The target is a DNA polymerase beta domain-containing protein from Cyanophyceae, possibly just one domain of it.

Target sequence: MDLSSDILITRLREHAPIWSERFGVRSLRMFGSWARGTATPGSDVDLLVEFEGPATARRFYGLQLFLEDLLQQPIDLVTERALREELRSSVEADAITL

Starting nanobody: QVQLVESGGGLVQAGGSLRLSCAASGRSISRFNMGWFRQAPGKERESVAAIDGITGSTHYADSVKGRFTISRDNSKNTVYLQMNSLKPEDTAVYYCAAISPLSELSLFDPRYWGQGTQVTVSS

The target's site spans strands (Asp46, Asp76, Val78), helices (Phe60, Tyr61, Ala82, Leu87) and loops (Phe31, Asp44, Arg84). The nanobody binder meets it mainly through its CDR3 loop. Numbering is sequential along each chain, not by an antibody scheme.

All structures and changes in binding here are predictions, not measurements. Each design alters the working design, the best binder so far, and is compared with it.

## Design 1

Problem: What happens when CDR3's Ser100 changes to Asp and Arg111 to Lys?

Solution: The design ranks worse and has no reliable pose. Ser100 hydrogen-bonds to the target's Asp76, while Arg111 forms salt bridges with Asp44 and Asp76. Charge repulsion from the new Asp or poorer bridging by Lys could be responsible.

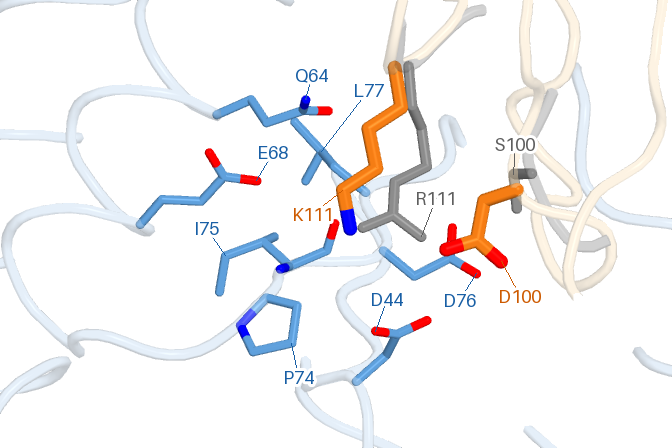
Ser100 to Asp and Arg111 to Lys, overlaid on the earlier pose near target Asp44 and Asp76, with old side chains gray, new ones orange and target residues blue. Each close-up shows one of several predicted models, with close polar atoms joined by dashes; the description keeps to bonds found in a majority of the models.

## Design 2

Problem: How do Leu102 to Arg and Glu104 to Pro fare in CDR3?

Solution: They underperform in silico, leaving the pose uncertain. Leu102 packs against the target's Phe31, Asp46, Asp76 and Leu87, and Glu104 hydrogen-bonds to the backbone of Ala82 and Glu85. Either change might disrupt this stretch.

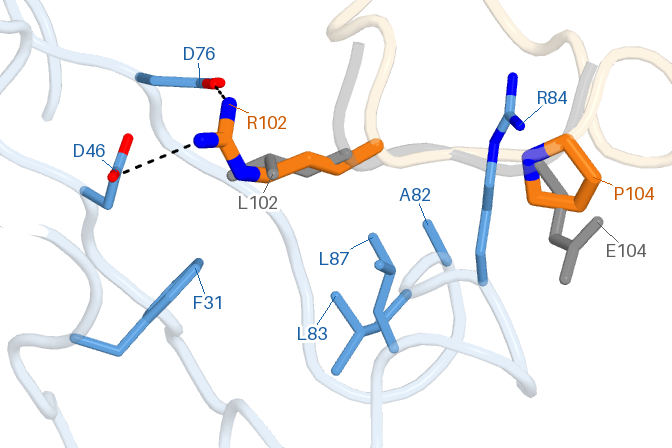
Leu102 to Arg and Glu104 to Pro, with target Phe31, Ala82 and Leu87.

## Design 3

Problem: What does Glu104 to Pro do alone?

Solution: It is predicted to be harmful, and no dependable pose emerges. Proline removes a negative charge near the target's Glu86, but it lacks a backbone NH, which probably costs the hydrogen bond to Ala82.

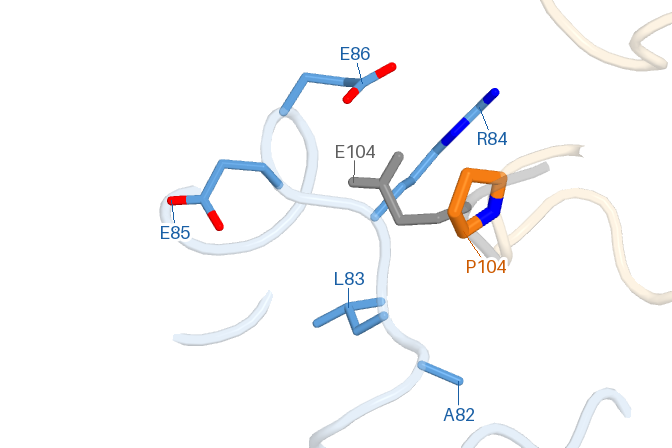
Glu104 to Pro, with target Ala82, Arg84 and Glu86.

## Design 4

Problem: What is the effect of Asp52 to Thr in CDR2?

Solution: Predicted affinity is lower, and the binder cannot be placed with confidence. Neutral threonine cannot replace Asp52's salt bridge to the target's Arg84, a likely explanation.

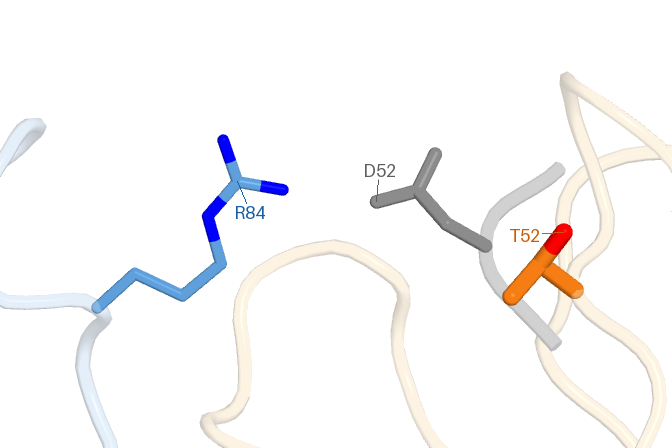
Asp52 to Thr, with target Arg84.

## Design 5

Problem: What comes of Leu102 to Tyr with Ser103 to Glu?

Solution: The pair is predicted to be tolerated, ranking about level. Tyr102 keeps leucine's contacts, reaches the target's Val78 and hydrogen-bonds to Asp46. Glu103 trades a backbone hydrogen bond to Arg84 for packing on Val78 and Ala82, and the binder's Arg31 gains a salt bridge to Asp44. The extra contacts bring no net gain, so the starting binder remains the working design.

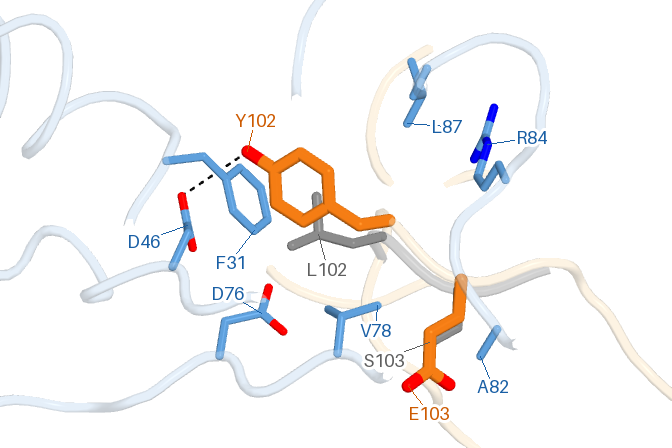
Leu102 to Tyr and Ser103 to Glu, with target Asp46, Val78 and Ala82.

## Design 6

Problem: What about Arg27 to Tyr in CDR1 with Leu107 to Tyr in CDR3?

Solution: This design ranks worse, with an unresolved pose. Arg27 forms a salt bridge with the target's Asp44, whereas Leu107 only grazes Arg81 and Ala82, so losing the charge is the likelier cause.

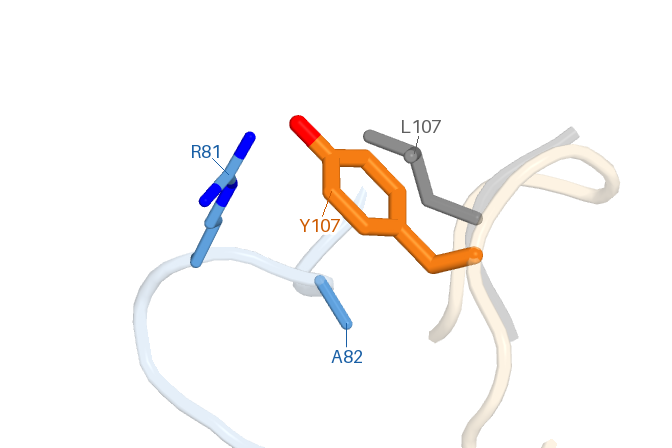
Leu107 to Tyr, with target Arg81 and Ala82.

## Design 7

Problem: How does Asp109 to Leu affect CDR3?

Solution: Predicted affinity is much higher, and this becomes the working design. Leucine gives up a hydrogen bond to the target's Thr79 but still packs on Phe60, whose aromatic ring probably prefers a nonpolar neighbor to a charged one. The binder's Asn33 also gains a hydrogen bond to Arg84, and its Leu107 settles against Ala82.

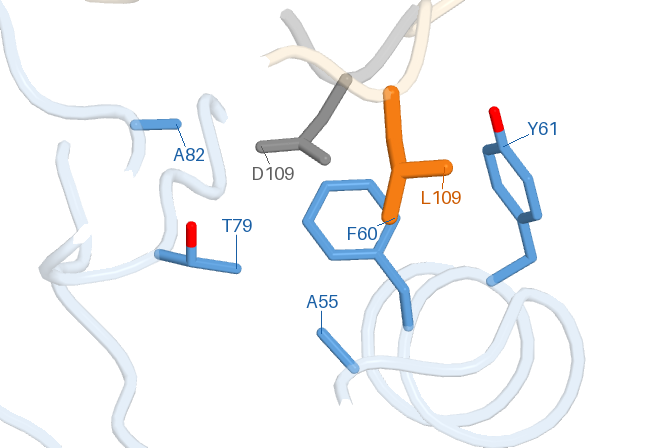
Asp109 to Leu, with target Phe60, Tyr61 and Thr79.

## Design 8

Problem: What follows from Ser103 to Val with Leu107 to Tyr?

Solution: The pair outperforms in silico, and both changes carry forward. Where serine now only brushes the target, Val103 packs on Val78 and Ala82 and makes a backbone hydrogen bond to Arg84. Tyr107 keeps the Ala82 contact, while the binder's Asn33 loses its hydrogen bond. Better nonpolar packing may explain the gain, though neither change is isolated.

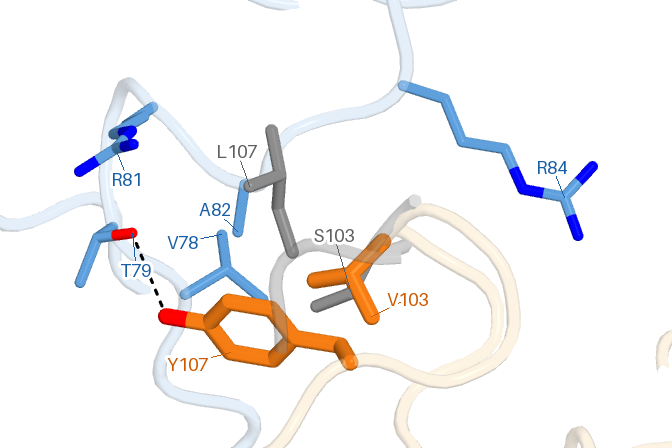
Ser103 to Val and Leu107 to Tyr, with target Val78 and Ala82.

## Design 9

Problem: How do Leu102 to Arg and Val103 to Ile compare?

Solution: They rank far worse. Arg102 adds salt bridges to the target's Asp46 and Asp76, but Ile103 loses the backbone bond to Arg84, and the binder's framework Trp113 loses a hydrogen bond to Tyr61. Burying a charge beside Phe31 and Leu87 may cost more than the bridges return.

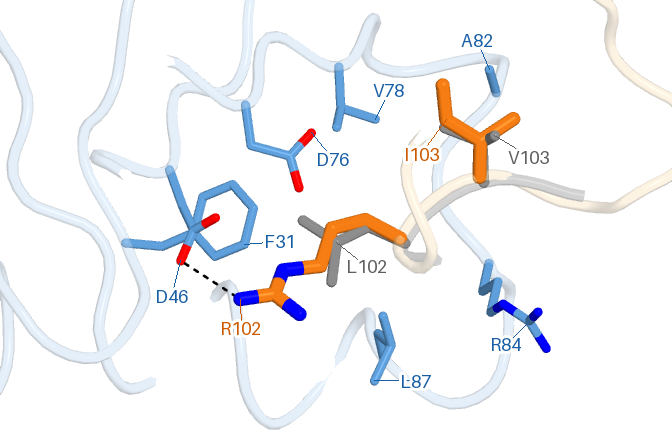
Leu102 to Arg and Val103 to Ile, with target Phe31, Asp46 and Asp76.

## Design 10

Problem: What if Val103 changes to His and Leu109 to Gln?

Solution: The combination is predicted to be very damaging. His103 hydrogen-bonds to the backbone of the target's Leu77 instead of Arg84. Leu109 now packs on both Phe60 and Tyr61, but Gln keeps only Phe60. Binder residues Leu102, Arg111 and Trp113 also lose contacts, suggesting that these polar replacements unsettle the loop.

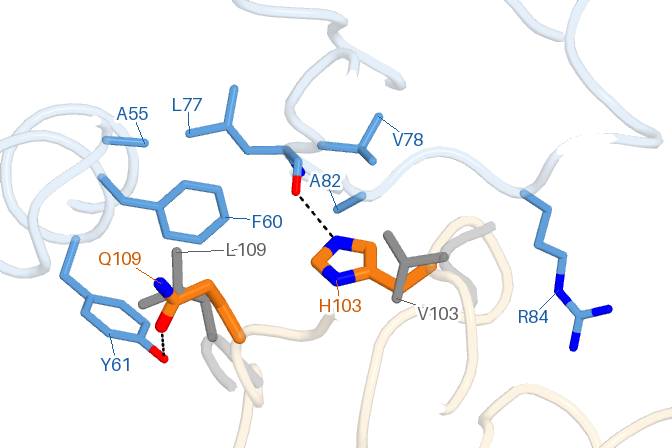
Val103 to His and Leu109 to Gln, with target Phe60, Tyr61 and Leu77.

## Design 11

Problem: What do Leu109 to Ile and Arg111 to Lys do together?

Solution: Predicted affinity is much lower. Ile109 preserves packing on the target's Phe60 and Tyr61, whereas Lys111 keeps the hydrogen bond to Ile75's backbone but loses the salt bridges to Asp44 and Asp76. Arginine's broad, forked tip may be what spans these acids.

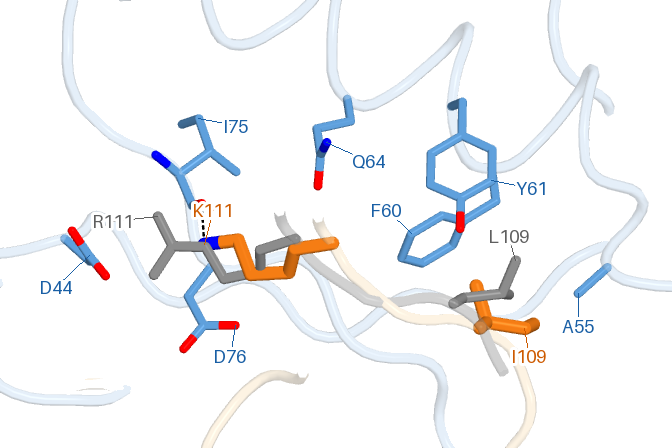
Leu109 to Ile and Arg111 to Lys, with target Asp44, Phe60 and Asp76.

## Design 12

Problem: How does CDR3 respond to Pro101 to Ser with Glu104 to Pro?

Solution: The design underperforms badly in silico. Ser101 retains the backbone bond to the target's Arg84, but Pro104 loses the bonds to Ala82 and Glu85, consistent with Design 3. The pose shifts: the binder's Arg31 reaches Asp44 and Asp46, while Leu102, Val103 and Leu109 each lose some packing.

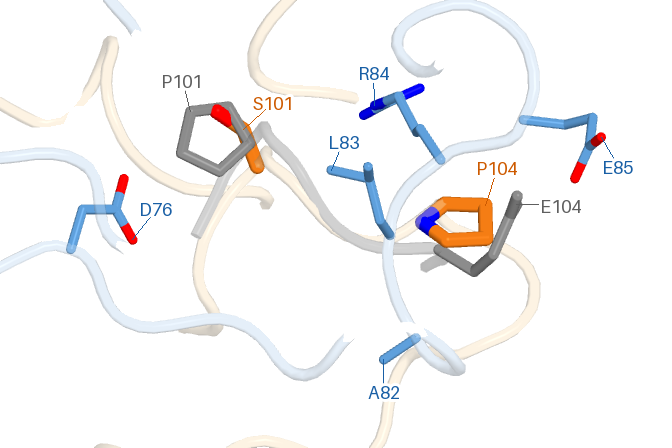
Pro101 to Ser and Glu104 to Pro, with target Ala82, Arg84 and Glu85.

## Design 13

Problem: What is the result of Ser100 to Tyr?

Solution: It ranks far worse, with no trustworthy pose. The large ring probably cannot fit where serine hydrogen-bonds to the target's Asp76.

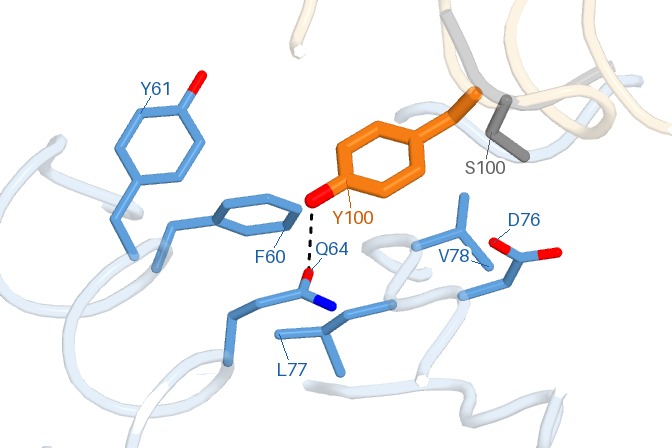
Ser100 to Tyr, with target Phe60, Tyr61 and Asp76.

## Design 14

Problem: And Ser100 to Leu?

Solution: This is predicted to be very harmful, again without a reliable pose. Leucine adds bulk and has no hydroxyl for the target's Asp76. Every replacement so far suggests a need for a small hydrogen-bond donor.

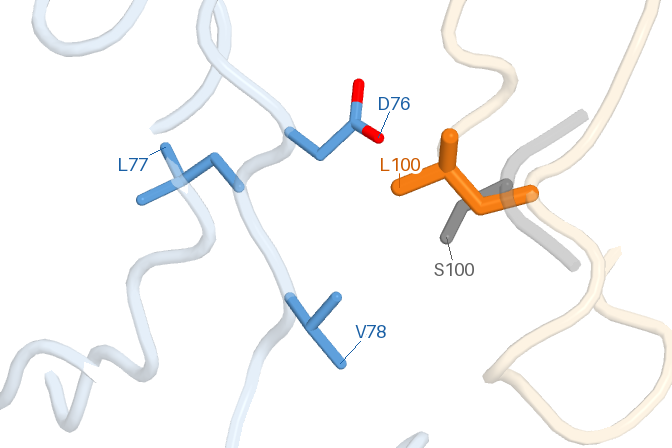
Ser100 to Leu, with target Asp76 and Val78.

## Design 15

Problem: What does Leu102 to Ser do?

Solution: Predicted affinity is lower. The backbone bond to the target's Arg84 survives, but packing on Phe31, Asp46, Asp76, Val78 and Leu87 disappears, as does the salt bridge from the binder's Arg111 to Asp76. Serine seems too small to fill this pocket.

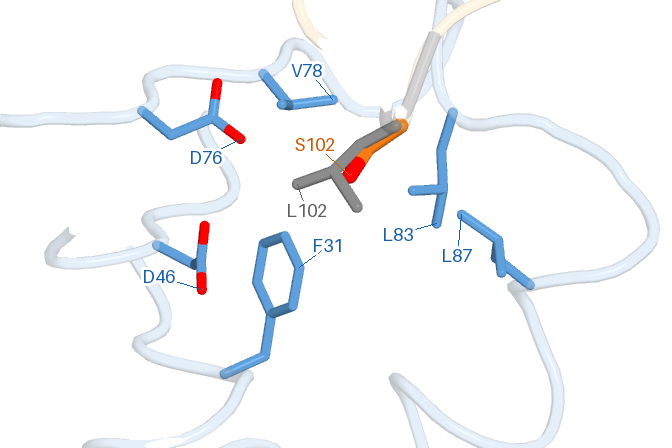
Leu102 to Ser, with target Phe31, Val78 and Leu87.

## Design 16

Problem: How does Asn33 to Asp fare in CDR1?

Solution: It ranks far worse. A glancing contact with the target's Arg84 becomes a salt bridge, and the binder's Tyr107 gains packing on Arg81. These contacts do not explain the decline.

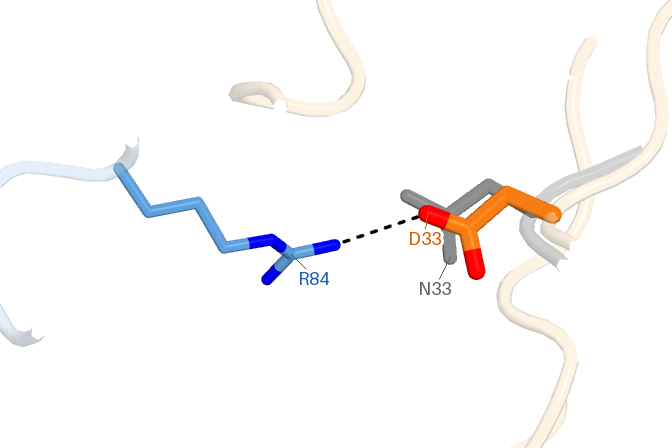
Asn33 to Asp, with target Arg84.

## Design 17

Problem: What happens with Pro101 to Leu and Tyr107 to Phe?

Solution: The pair is predicted to be advantageous and enters the working design. Leu101 keeps the backbone bond to the target's Arg84, and Phe107 still packs on Ala82. The unchanged contacts reveal neither the reason nor which change helps.

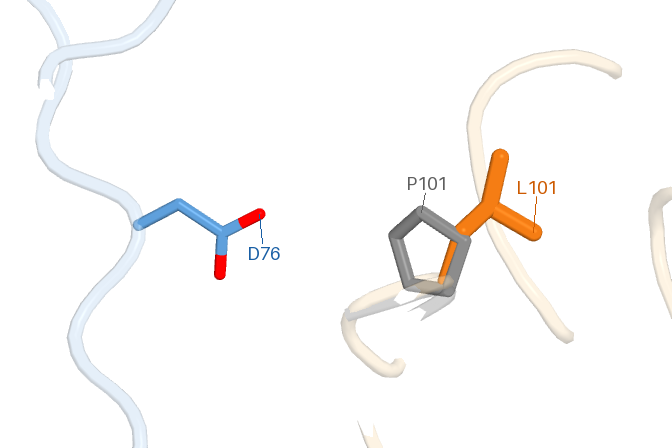
Pro101 to Leu, with target Asp76.

## Design 18

Problem: What about Leu101 to Phe with Leu102 to Gly?

Solution: Predicted affinity is much lower, and the pose is uncertain. Glycine leaves no side chain for the pocket by the target's Phe31 and Leu87, though Phe101 may share responsibility.

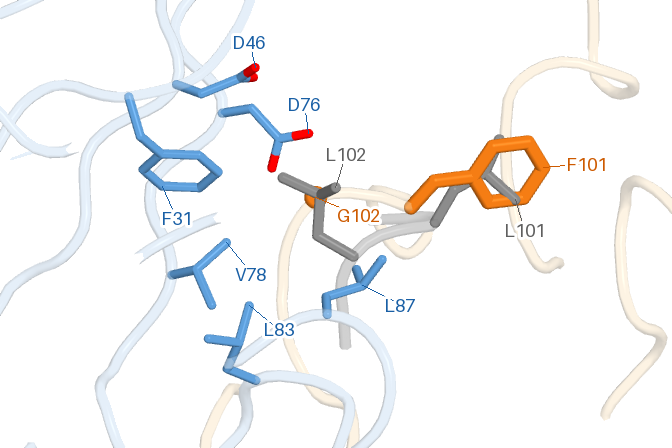
Leu101 to Phe and Leu102 to Gly, overlaid on the earlier pose near target Phe31 and Leu87.

## Design 19

Problem: How does Leu101 to Phe fare with Leu102 to Lys?

Solution: The design underperforms in silico. Both positions keep their backbone bonds to the target's Arg84. Lys102 forms salt bridges with Asp46 and Asp76 but loses Val78, while the binder's Arg111 loses its bonds to Asp76 and Gln64. Lysine may compete with Arg111, although its effect is not separated from Phe101's.

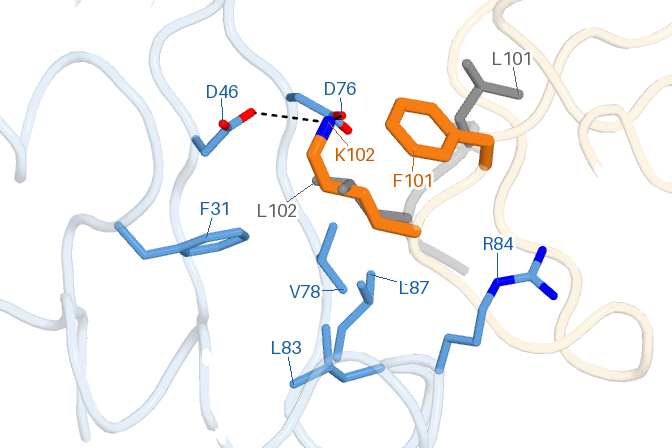
Leu101 to Phe and Leu102 to Lys, with target Asp46, Asp76 and Val78.

## What the target wants

Design 17 is the overall best, ranking far better than the start with a confidently predicted interface. It carries Pro101 to Leu, Ser103 to Val, Leu107 to Phe and Asp109 to Leu.

Final nanobody: QVQLVESGGGLVQAGGSLRLSCAASGRSISRFNMGWFRQAPGKERESVAAIDGITGSTHYADSVKGRFTISRDNSKNTVYLQMNSLKPEDTAVYYCAAISLLVELSFFLPRYWGQGTQVTVSS

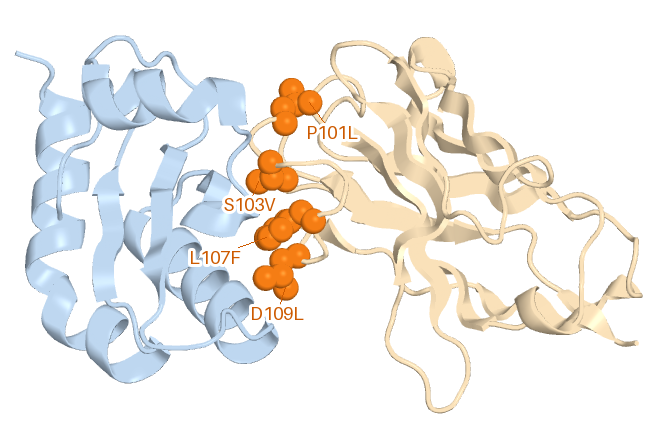
The final complex, with the target pale blue, the binder pale orange and side chains that differ from the start as orange spheres.

The predictions favor a largely nonpolar CDR3 surface with polar anchors. Binder position 102 needs a sizable uncharged side chain for the target's Phe31, Val78 and Leu87, and position 109 favors leucine against Phe60 and Tyr61. Leu101, Val103 and Phe107 are also favored, though each arrived in a pair.

The anchors to keep are the binder's small Ser100 at target Asp76, Arg111 at Asp44 and Asp76, Asp52 at Arg84, and probably Arg27 at Asp44, along with the backbone hydrogen bonds from positions 101 to 104.

The predictions argue against bulk at binder position 100, tiny or positively charged residues at 102, proline at 104, lysine at 111 and aspartate at 33. An added salt bridge does not by itself mean higher predicted affinity.